Client: My target is an Immunity MXAN-0049 protein domain-containing protein from Bacillota, possibly just one domain of it: MNFYKLSIDATRKNDIICYYKNDLGIHQYKLNAGKSFNRWDERFIFQYDHHEGEVPTDYLDNDMGWFVVSSRLKTIMETLHTKIEYFPVDVVEIQSGERVEGYYIANILKVVHALCLEESDYHEMQTKSAGTIYNVRKYAIYESKVENSDIFKLGDRQEIPIFVSERFKTVIEKMN

My starting minibinder is: MRRLTLPEMVDKVLEKALKGEEVHLELTNQEIDVIIDYAKNYEEDNNIPVVVRRKRKRYGKRQ

The predicted pose of the binder on its target:
């Protein structure tokens, strides 16, 4: 079974690009770490400028690198084997003040220790400040350790990328 | 004009974070992911917050 790294389609030129505006005192990585976040009473606010892109997409690019999804994508992901925590967000066009409804930050909670480093293409590098980093260029994943999950993060200092199953990819491709 | 290596970028980001200063680097998406993941572990070990914001090039704007 193949697994795929989820990414923004950089070839598209007119998609909305969001910028996070209201500092809620939350460390950036708290929504990338694969750990549940406490209940939050205030809404995240993103802005965009339609001159930079105006097409609303199911996965919004943004300066914080958070997984910002449309209601449509959220609904589809809820039909799959997912463990996701959602926080509604405001998306506001900067010039008109007009709101784009139906977006959420999706915090992926499934972390699997499924990286097969010995079969991966990686570069081990040393820093001066705090030791070793691993730059993995091609990921090999132990299928048996994915636990039938359709969207997940890898453990072992590889928690930022999001991986999806073949089933997830197929369902998403049918949406388009 | 020499592009920093990824370890040099990590070290520079941490140096600037310790001083509460900004740094501007041109990075690939993979390099950003590594830096955030490393900074996450550094924050957990040292209580020093690190934020990495992605800047996108605009139509007609190049600086």
């Amino acid at each position: 079974m193949n697994f795929y790294k989820l990414s923004i389609d950089a070839t598209r030129k007119n998609d909305i690009i969001c910028y996070y505006k209201n500092d809620l005192g939350i460390h950036q990585y708290k929504l990338n770490a694969g750990k549940s976040f406490n209940r939050w009473d205030e809404r995240f606010i993103f802005q965009y400028d339609h001159h930079e892109g105006e097409v609303p997409t199911d996965y919004l690019d943004n300066d914080m690198g958070w997984f910002v999804v449309s209601s449509r994508l959220k609904t589809i992901m809820e039909t799959l084997h997912t463990k996701i925590e959602y926080f509604p967000v405001d998306v506001v066009e900067i010039q008109s003040g007009e709101r784009v409804e139906g977006y959420y930050i999706a915090n992926i909670l499934k972390v699997v220790h499924a990286l097969c480093l010995e079969e991966s293409d990686y570069h081990e590098m040393q820093t001066k400040s705090a030791g070793t980093i691993y730059n993995v260029r091609k990921y090999a994943i132990y299928e048996s350790k994915v636990e039938n999950s359709d969207i997940f993060k890898l453990g072992d200092r590889q928690e930022i990328p999001i991986f999806v199953s073949e089933r997830f990819k197929t369902v998403i491709e049918k949406m388009n | 004009m020499r592009r920093l290596t990824l370890p040099e970028m990590v070290d520079k980001v941490l140096e600037k974070a310790l001083k509460g200063e900004e740094v501007h680097l041109e990075l690939t998406n993979q390099e950003i992911d590594v830096i955030i993941d490393y900074a996450k572990n550094y924050e957990e070990d040292n209580n020093i917050p690190v934020v990495v914001r992605r800047k996108r090039k605009r139509y007609g704007k190049r600086q």

What does the site look like?

Consultant: Every structure and binding outcome here is computed from a model, not measured. The binder's first helix lies against the target's Met125 and the loop from Thr127 to Ser129. Its second helix crosses target Ile133, Asn135 and the loop from Arg157 to Ile160, while its second strand runs beside target Asp61 to Gly65. Each mutant is compared with the reference, the best design so far, initially your starting sequence.

Client: Is Asp11Tyr in the binder a gain-of-affinity substitution?

Consultant: No, it is predicted to reduce affinity. Asp11, in the first helix, rests against target Thr127 and Lys128 and hydrogen-bonds to the backbone of Lys128 and Ser129, as well as the Ser129 side chain. The mutant has no reliable modelled placement. A bulky ring probably cannot reproduce that compact polar fit.

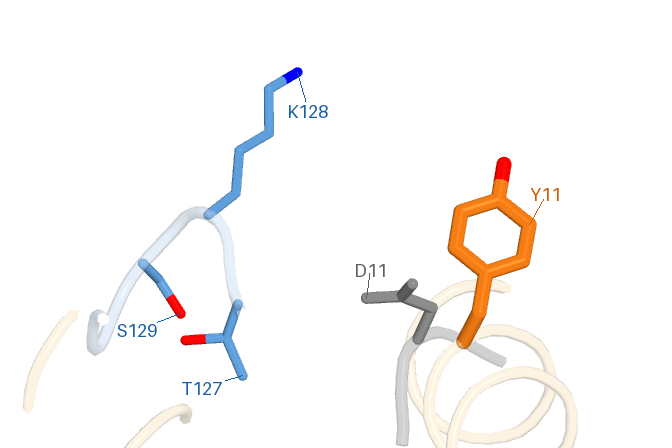
Asp11Tyr is shown with the old side chain in gray, the new one in orange, and target Thr127, Lys128 and Ser129 in blue. The close-ups each come from a single predicted structure, whose polar contacts are dashed; a bond that most other predictions lack is treated as absent in the text.

Client: Would you expect Pro7Thr with Val34Phe to destabilise the complex?

Consultant: Yes, the complex is predicted to be less stable. Pro7 in the first helix touches target Met125 and Thr127, and Val34 in the second sits against target Asn135. Threonine adds polarity and phenylalanine adds bulk, but the mutant cannot be placed with confidence, and neither edit can be blamed alone.

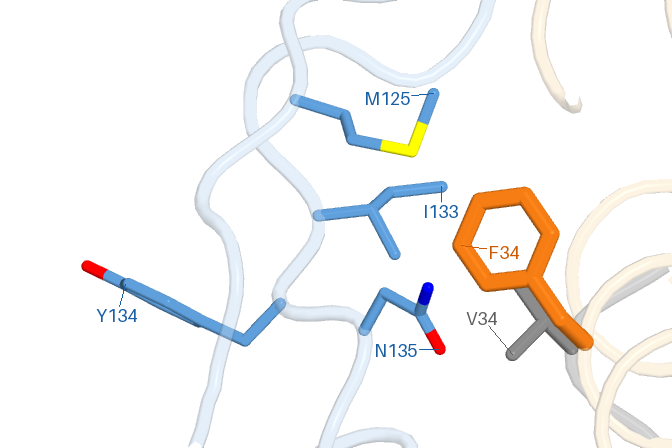
Val34Phe is shown with target Met125, Ile133, Tyr134 and Asn135.

Client: Should I prioritize Asp11Thr when choosing which binders to make?

Consultant: No, deprioritize it; predicted binding falls. Again, no dependable bound arrangement emerges. Since small threonine loses ground as well as large tyrosine, bulk alone is an unlikely explanation. The target loop may need a hydrogen-bonding group with aspartate's shape and reach.

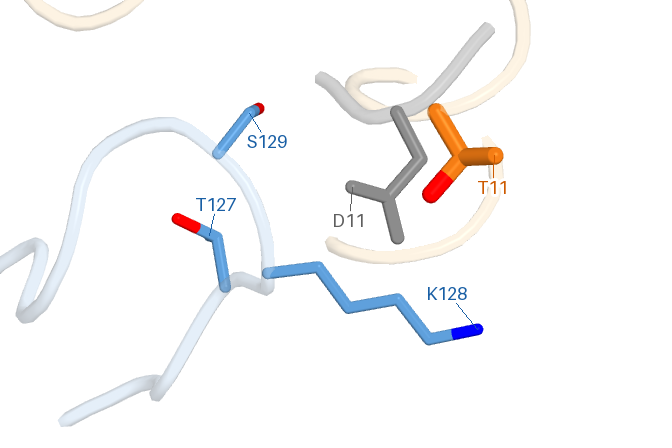
Asp11Thr appears beside target Thr127, Lys128 and Ser129.

Client: Is binding worse or better with Ile36Leu and Asp37Asn?

Consultant: Better, by prediction. Both lie in the second helix. Leu36 keeps the contact with target Ile160 and adds Gln28. Asp37 holds a negative charge near the target's negative Glu159, whereas neutral Asn37 hydrogen-bonds to the backbone of target Glu159 and Ile160, replacing a bond to Gln158. Relief of repulsion plausibly helps, though the two edits' contributions cannot be separated. Both enter the reference.

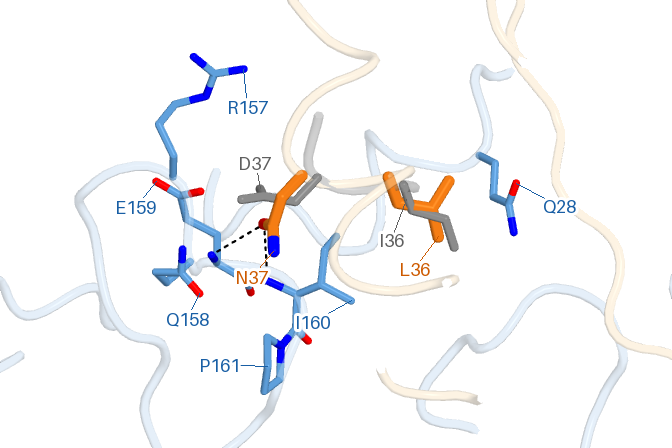
Ile36Leu and Asp37Asn are shown with target Gln28 and Arg157 through Pro161.

Client: Do Arg58Met and Gln63Met together gain affinity?

Consultant: No, predicted affinity is about the same, so neither is kept. Arg58, in the binder's tail, touches target Ile17 and hydrogen-bonds to the backbone of Lys13, Asp15 and Glu52. Met58 makes no lasting contact, and neither residue at binder position 63 does. The contacts do not explain why those lost bonds cost so little.

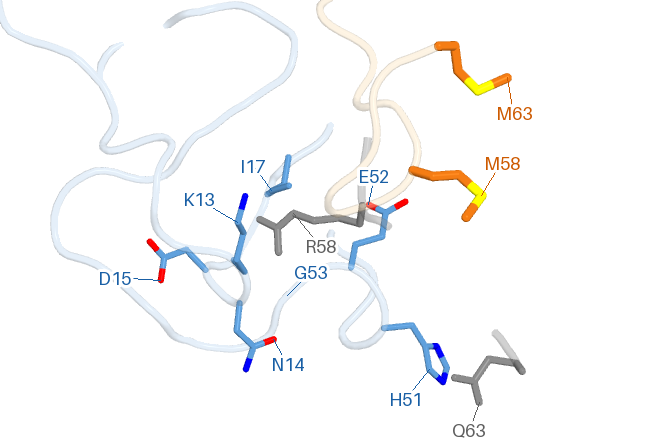
Arg58Met and Gln63Met are shown with target Lys13, Asp15, Ile17, His51 and Glu52.

Client: Would Arg58Met alone destabilise the complex?

Consultant: No, modelled stability stays about the same. Methionine only grazes target Glu52, and the binder's Arg54 loses a hydrogen bond to the backbone of target Met64. Arg58's contacts seem dispensable, perhaps because tethering a flexible tail costs about as much as they provide. The reference stands.

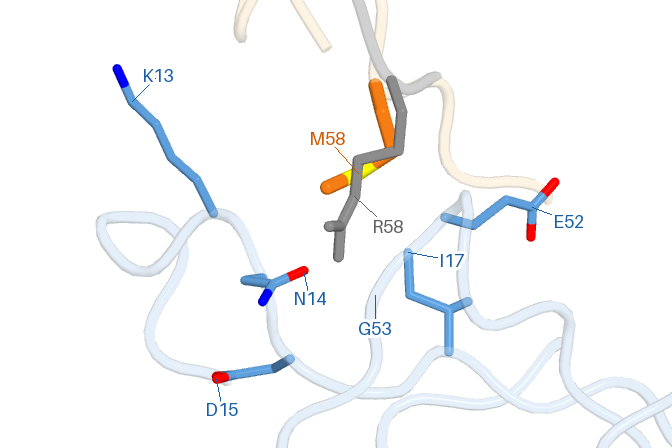
Arg58Met appears with target Lys13, Asp15, Ile17 and Glu52.

Client: Should I prioritize a mutant with Asp11Asn and Gln30Val?

Consultant: No, binding is expected to fall. Asn11 preserves aspartate's hydrogen bonds and adds others to target Thr127 and Ala130. In the second helix, however, Gln30 bonds to target Lys5, Asn135 and the Val136 backbone, while valine scarcely reaches Asn135. Losing that network is a plausible cause, but the lost charge at binder position 11 could also matter.

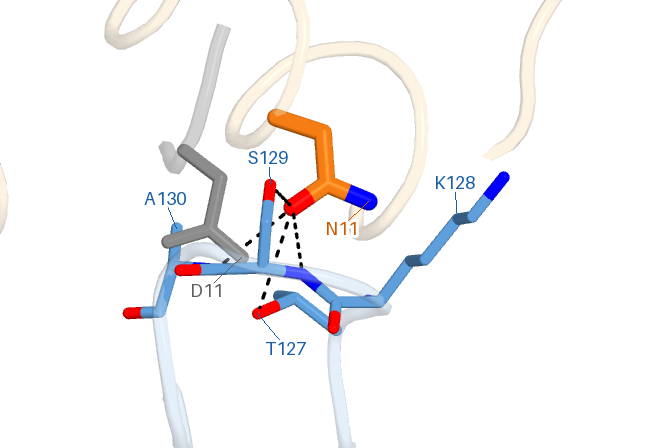
Asp11Asn is shown with target Thr127 through Ala130.

Client: Is binding worse or better with Pro7Ile?

Consultant: Worse, in the prediction. In the current reference, Pro7 touches only target Met125, while isoleucine reaches Thr127 too, so the contacts do not account for the drop. Proline's rigid ring may suit this spot near the start of the helix.

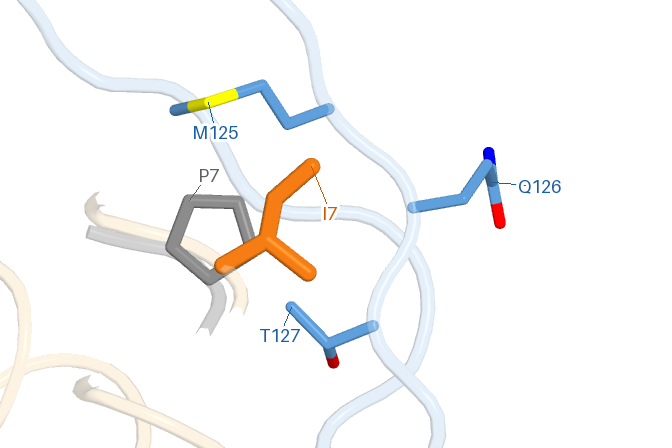
Pro7Ile appears beside target Met125, Gln126 and Thr127.

Client: Is Val34Leu a gain-of-affinity substitution?

Consultant: No, it reduces computed affinity. Both side chains lie against target Asn135, and farther away the binder's Arg54 loses its bond to target Met64. That loss also accompanies the neutral Arg58Met edit, so a likelier reading is that the longer leucine fits less comfortably than valine.

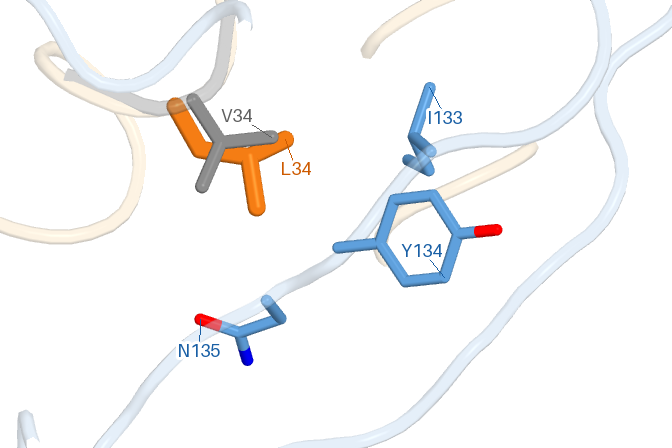
Val34Leu is shown with target Ile133, Tyr134 and Asn135.

Client: Would you expect Glu43Thr with Val50Met to destabilise the complex?

Consultant: No, predicted stability is essentially unchanged. Glu43, in the second helix, hydrogen-bonds to target His27 and leans on Tyr29, and the shorter threonine gives up both. Binder position 50, in a loop, only brushes target Gln28 with either side chain. Both side chains appear peripheral, and neither edit is carried forward.

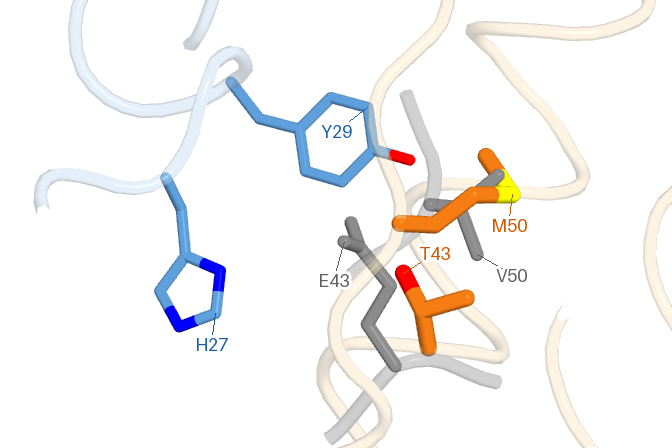
Glu43Thr and Val50Met are shown with target His27 and Tyr29.

Client: Should Val10Arg with Arg58Glu be high on my list?

Consultant: No, predicted binding falls sharply, and the model finds no convincing way to seat the binder. Val10, in the first helix, normally rests on target Thr127, where a long, charged arginine may not fit. Glu58 reverses a charge near the target's acidic Asp15 and Glu52, which could repel it. Either edit or both may be responsible.

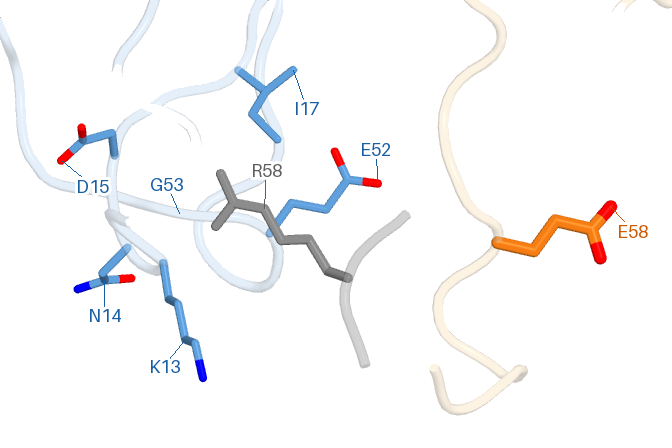
Arg58Glu is shown near target Lys13, Asp15, Ile17 and Glu52, with the mutant laid onto the reference's pose.

Client: Is binding worse or better with Arg58Tyr?

Consultant: Neither; it is predicted to be about the same. Tyrosine finds no stable partner, and the binder's Arg56 loses its contact with target Ile17 and its salt bridge to Asp61. As with methionine, removing Arg58's bonds seems to matter little. The reference keeps arginine.

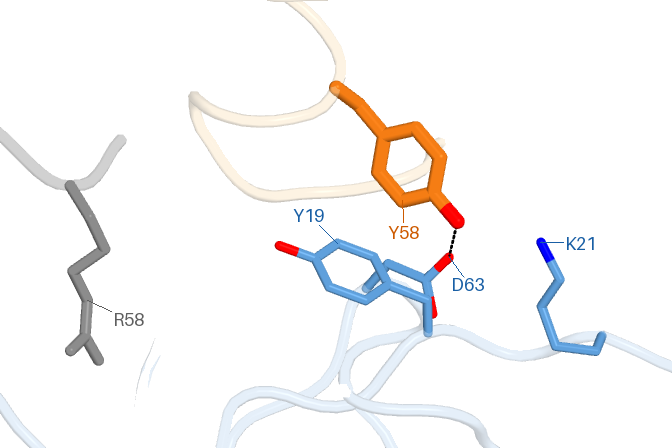
Arg58Tyr is shown with target Tyr19, Lys21 and Asp63, with the reference binder laid onto the mutant's pose.

Client: Does Gln63Phe raise affinity?

Consultant: No, modelled affinity hardly moves. Neither side chain at the binder's C-terminus holds on to the target, so the added hydrophobic ring apparently has nothing to bury itself against. The binder's Arg58 gains a bond to the backbone of target Arg12 without evident benefit, and the edit is set aside.

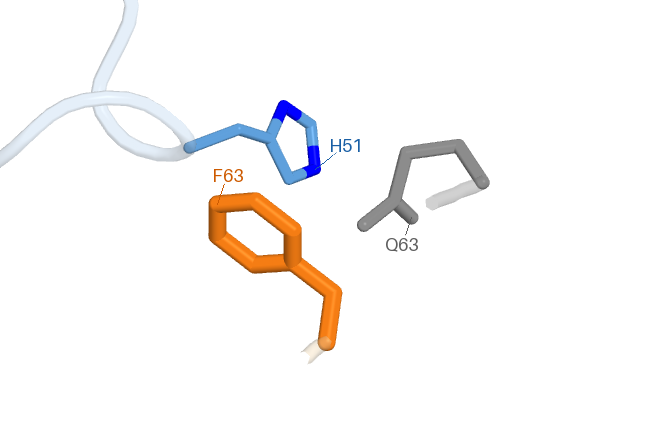
Gln63Phe is shown with target His51, with the reference binder laid onto the mutant's pose.

Client: Would Tyr38Trp destabilise the complex?

Consultant: No, the complex is predicted to be stabilised. Tyr38, in the second helix, contacts target Ile133 and Arg157 and bonds to the Tyr134 backbone. Tryptophan keeps Ile133 but otherwise turns to target Ala130, lying against it and hydrogen-bonding to its backbone. The first helix gains contacts too: Pro7 with target Thr127, Val10 with target Ile133, and Asp11 with target Ala130. The broad indole, with its NH donor, may help both helices settle against this stretch. Trp38 joins the reference.

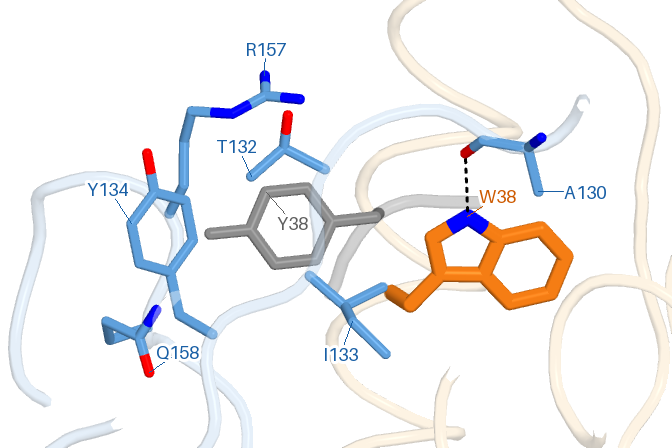
Tyr38Trp appears with target Ala130, Ile133, Tyr134 and Arg157.

Client: Should I prioritize Glu43Arg with Glu44Ile?

Consultant: There is no particular reason to; expected binding is about level. These second-helix edits remove Glu43's hydrogen bond to target His27 and Glu44's salt bridge to target Lys35, and neither replacement makes a steady contact. The binder shifts, bringing its Asn47 to target His27 and its Tyr42 to target Ala130, which may compensate. The reference is unchanged.

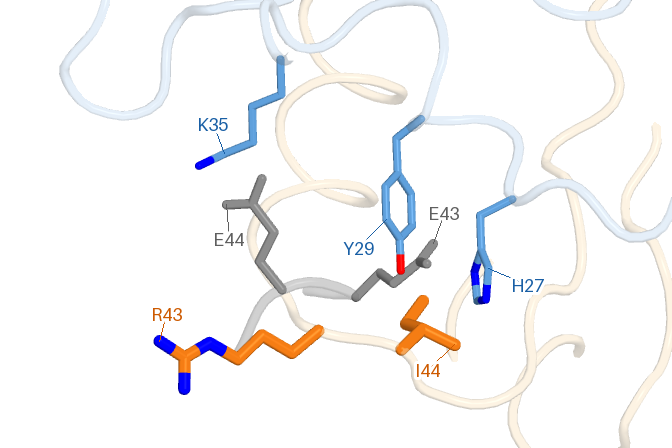
Glu43Arg and Glu44Ile are shown with target His27, Tyr29 and Lys35.

Client: Is binding worse or better with Arg54Tyr?

Consultant: Far better, according to the prediction. Arg54, in the second strand, forms a salt bridge with target Asp61 and pairs backbone to backbone with Asp63. Tyrosine gives up the salt bridge but keeps the pairing, lies along target Asp63, Met64 and Gly65, and hydrogen-bonds to the backbone of Asn62 and Gly65. Although acidic, this loop seems better matched by a flat ring with a hydroxyl than by a positive charge at this position. This mutant becomes the reference.

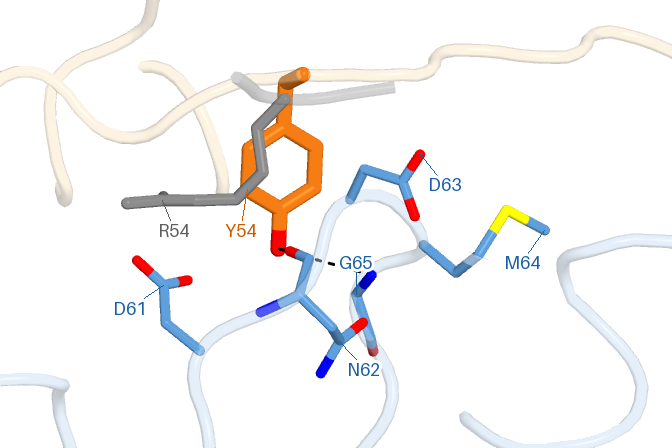
Arg54Tyr is shown with target Asp61 through Gly65.

Client: Which design ranks highest overall?

Consultant: The one carrying Ile36Leu, Asp37Asn, Tyr38Trp and Arg54Tyr, which is predicted to bind far better than the start and has a confidently modelled interface: MRRLTLPEMVDKVLEKALKGEEVHLELTNQEIDVILNWAKNYEEDNNIPVVVRYKRKRYGKRQ

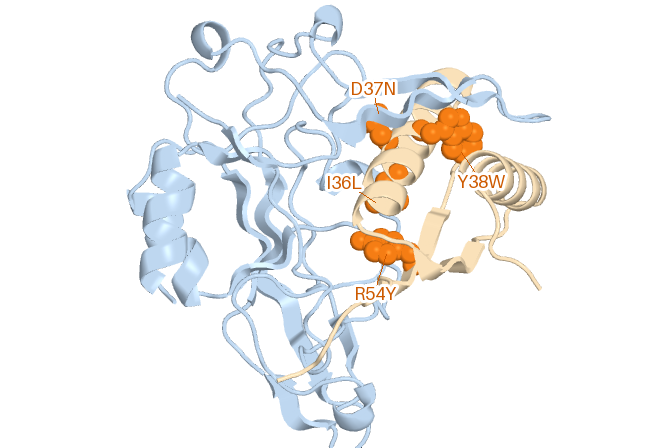
The whole final complex has the target in pale blue, the binder in pale orange, and the side chains that differ from the start as orange spheres.

Client: What does this target want from a binder?

Consultant: The predictions favor aromatic side chains that both cover a target loop and hydrogen-bond to its backbone: tyrosine at binder position 54 against target Asn62 to Gly65, and tryptophan at 38 against target Ala130. They also favor Leu36 and Asn37 as a pair, placing a hydrophobic group on target Ile160 and a neutral amide beside Glu159.

They favor keeping the binder's compact Pro7 and Val34, and Asp11 for bonding to target Lys128 and Ser129. Avoid isoleucine at 7, leucine at 34, and tyrosine or threonine at 11. The binder's small Val10 and polar Gln30 also look worth keeping, though that evidence comes from paired edits.

Binder positions 43, 44, 50, 58 and 63 tolerate changes without predicted gain, although a negative charge at 58 remains suspect. Extra contacts alone do not ensure better predicted binding; what seems to count is a side chain whose shape and hydrogen-bonding groups match the target loop it faces.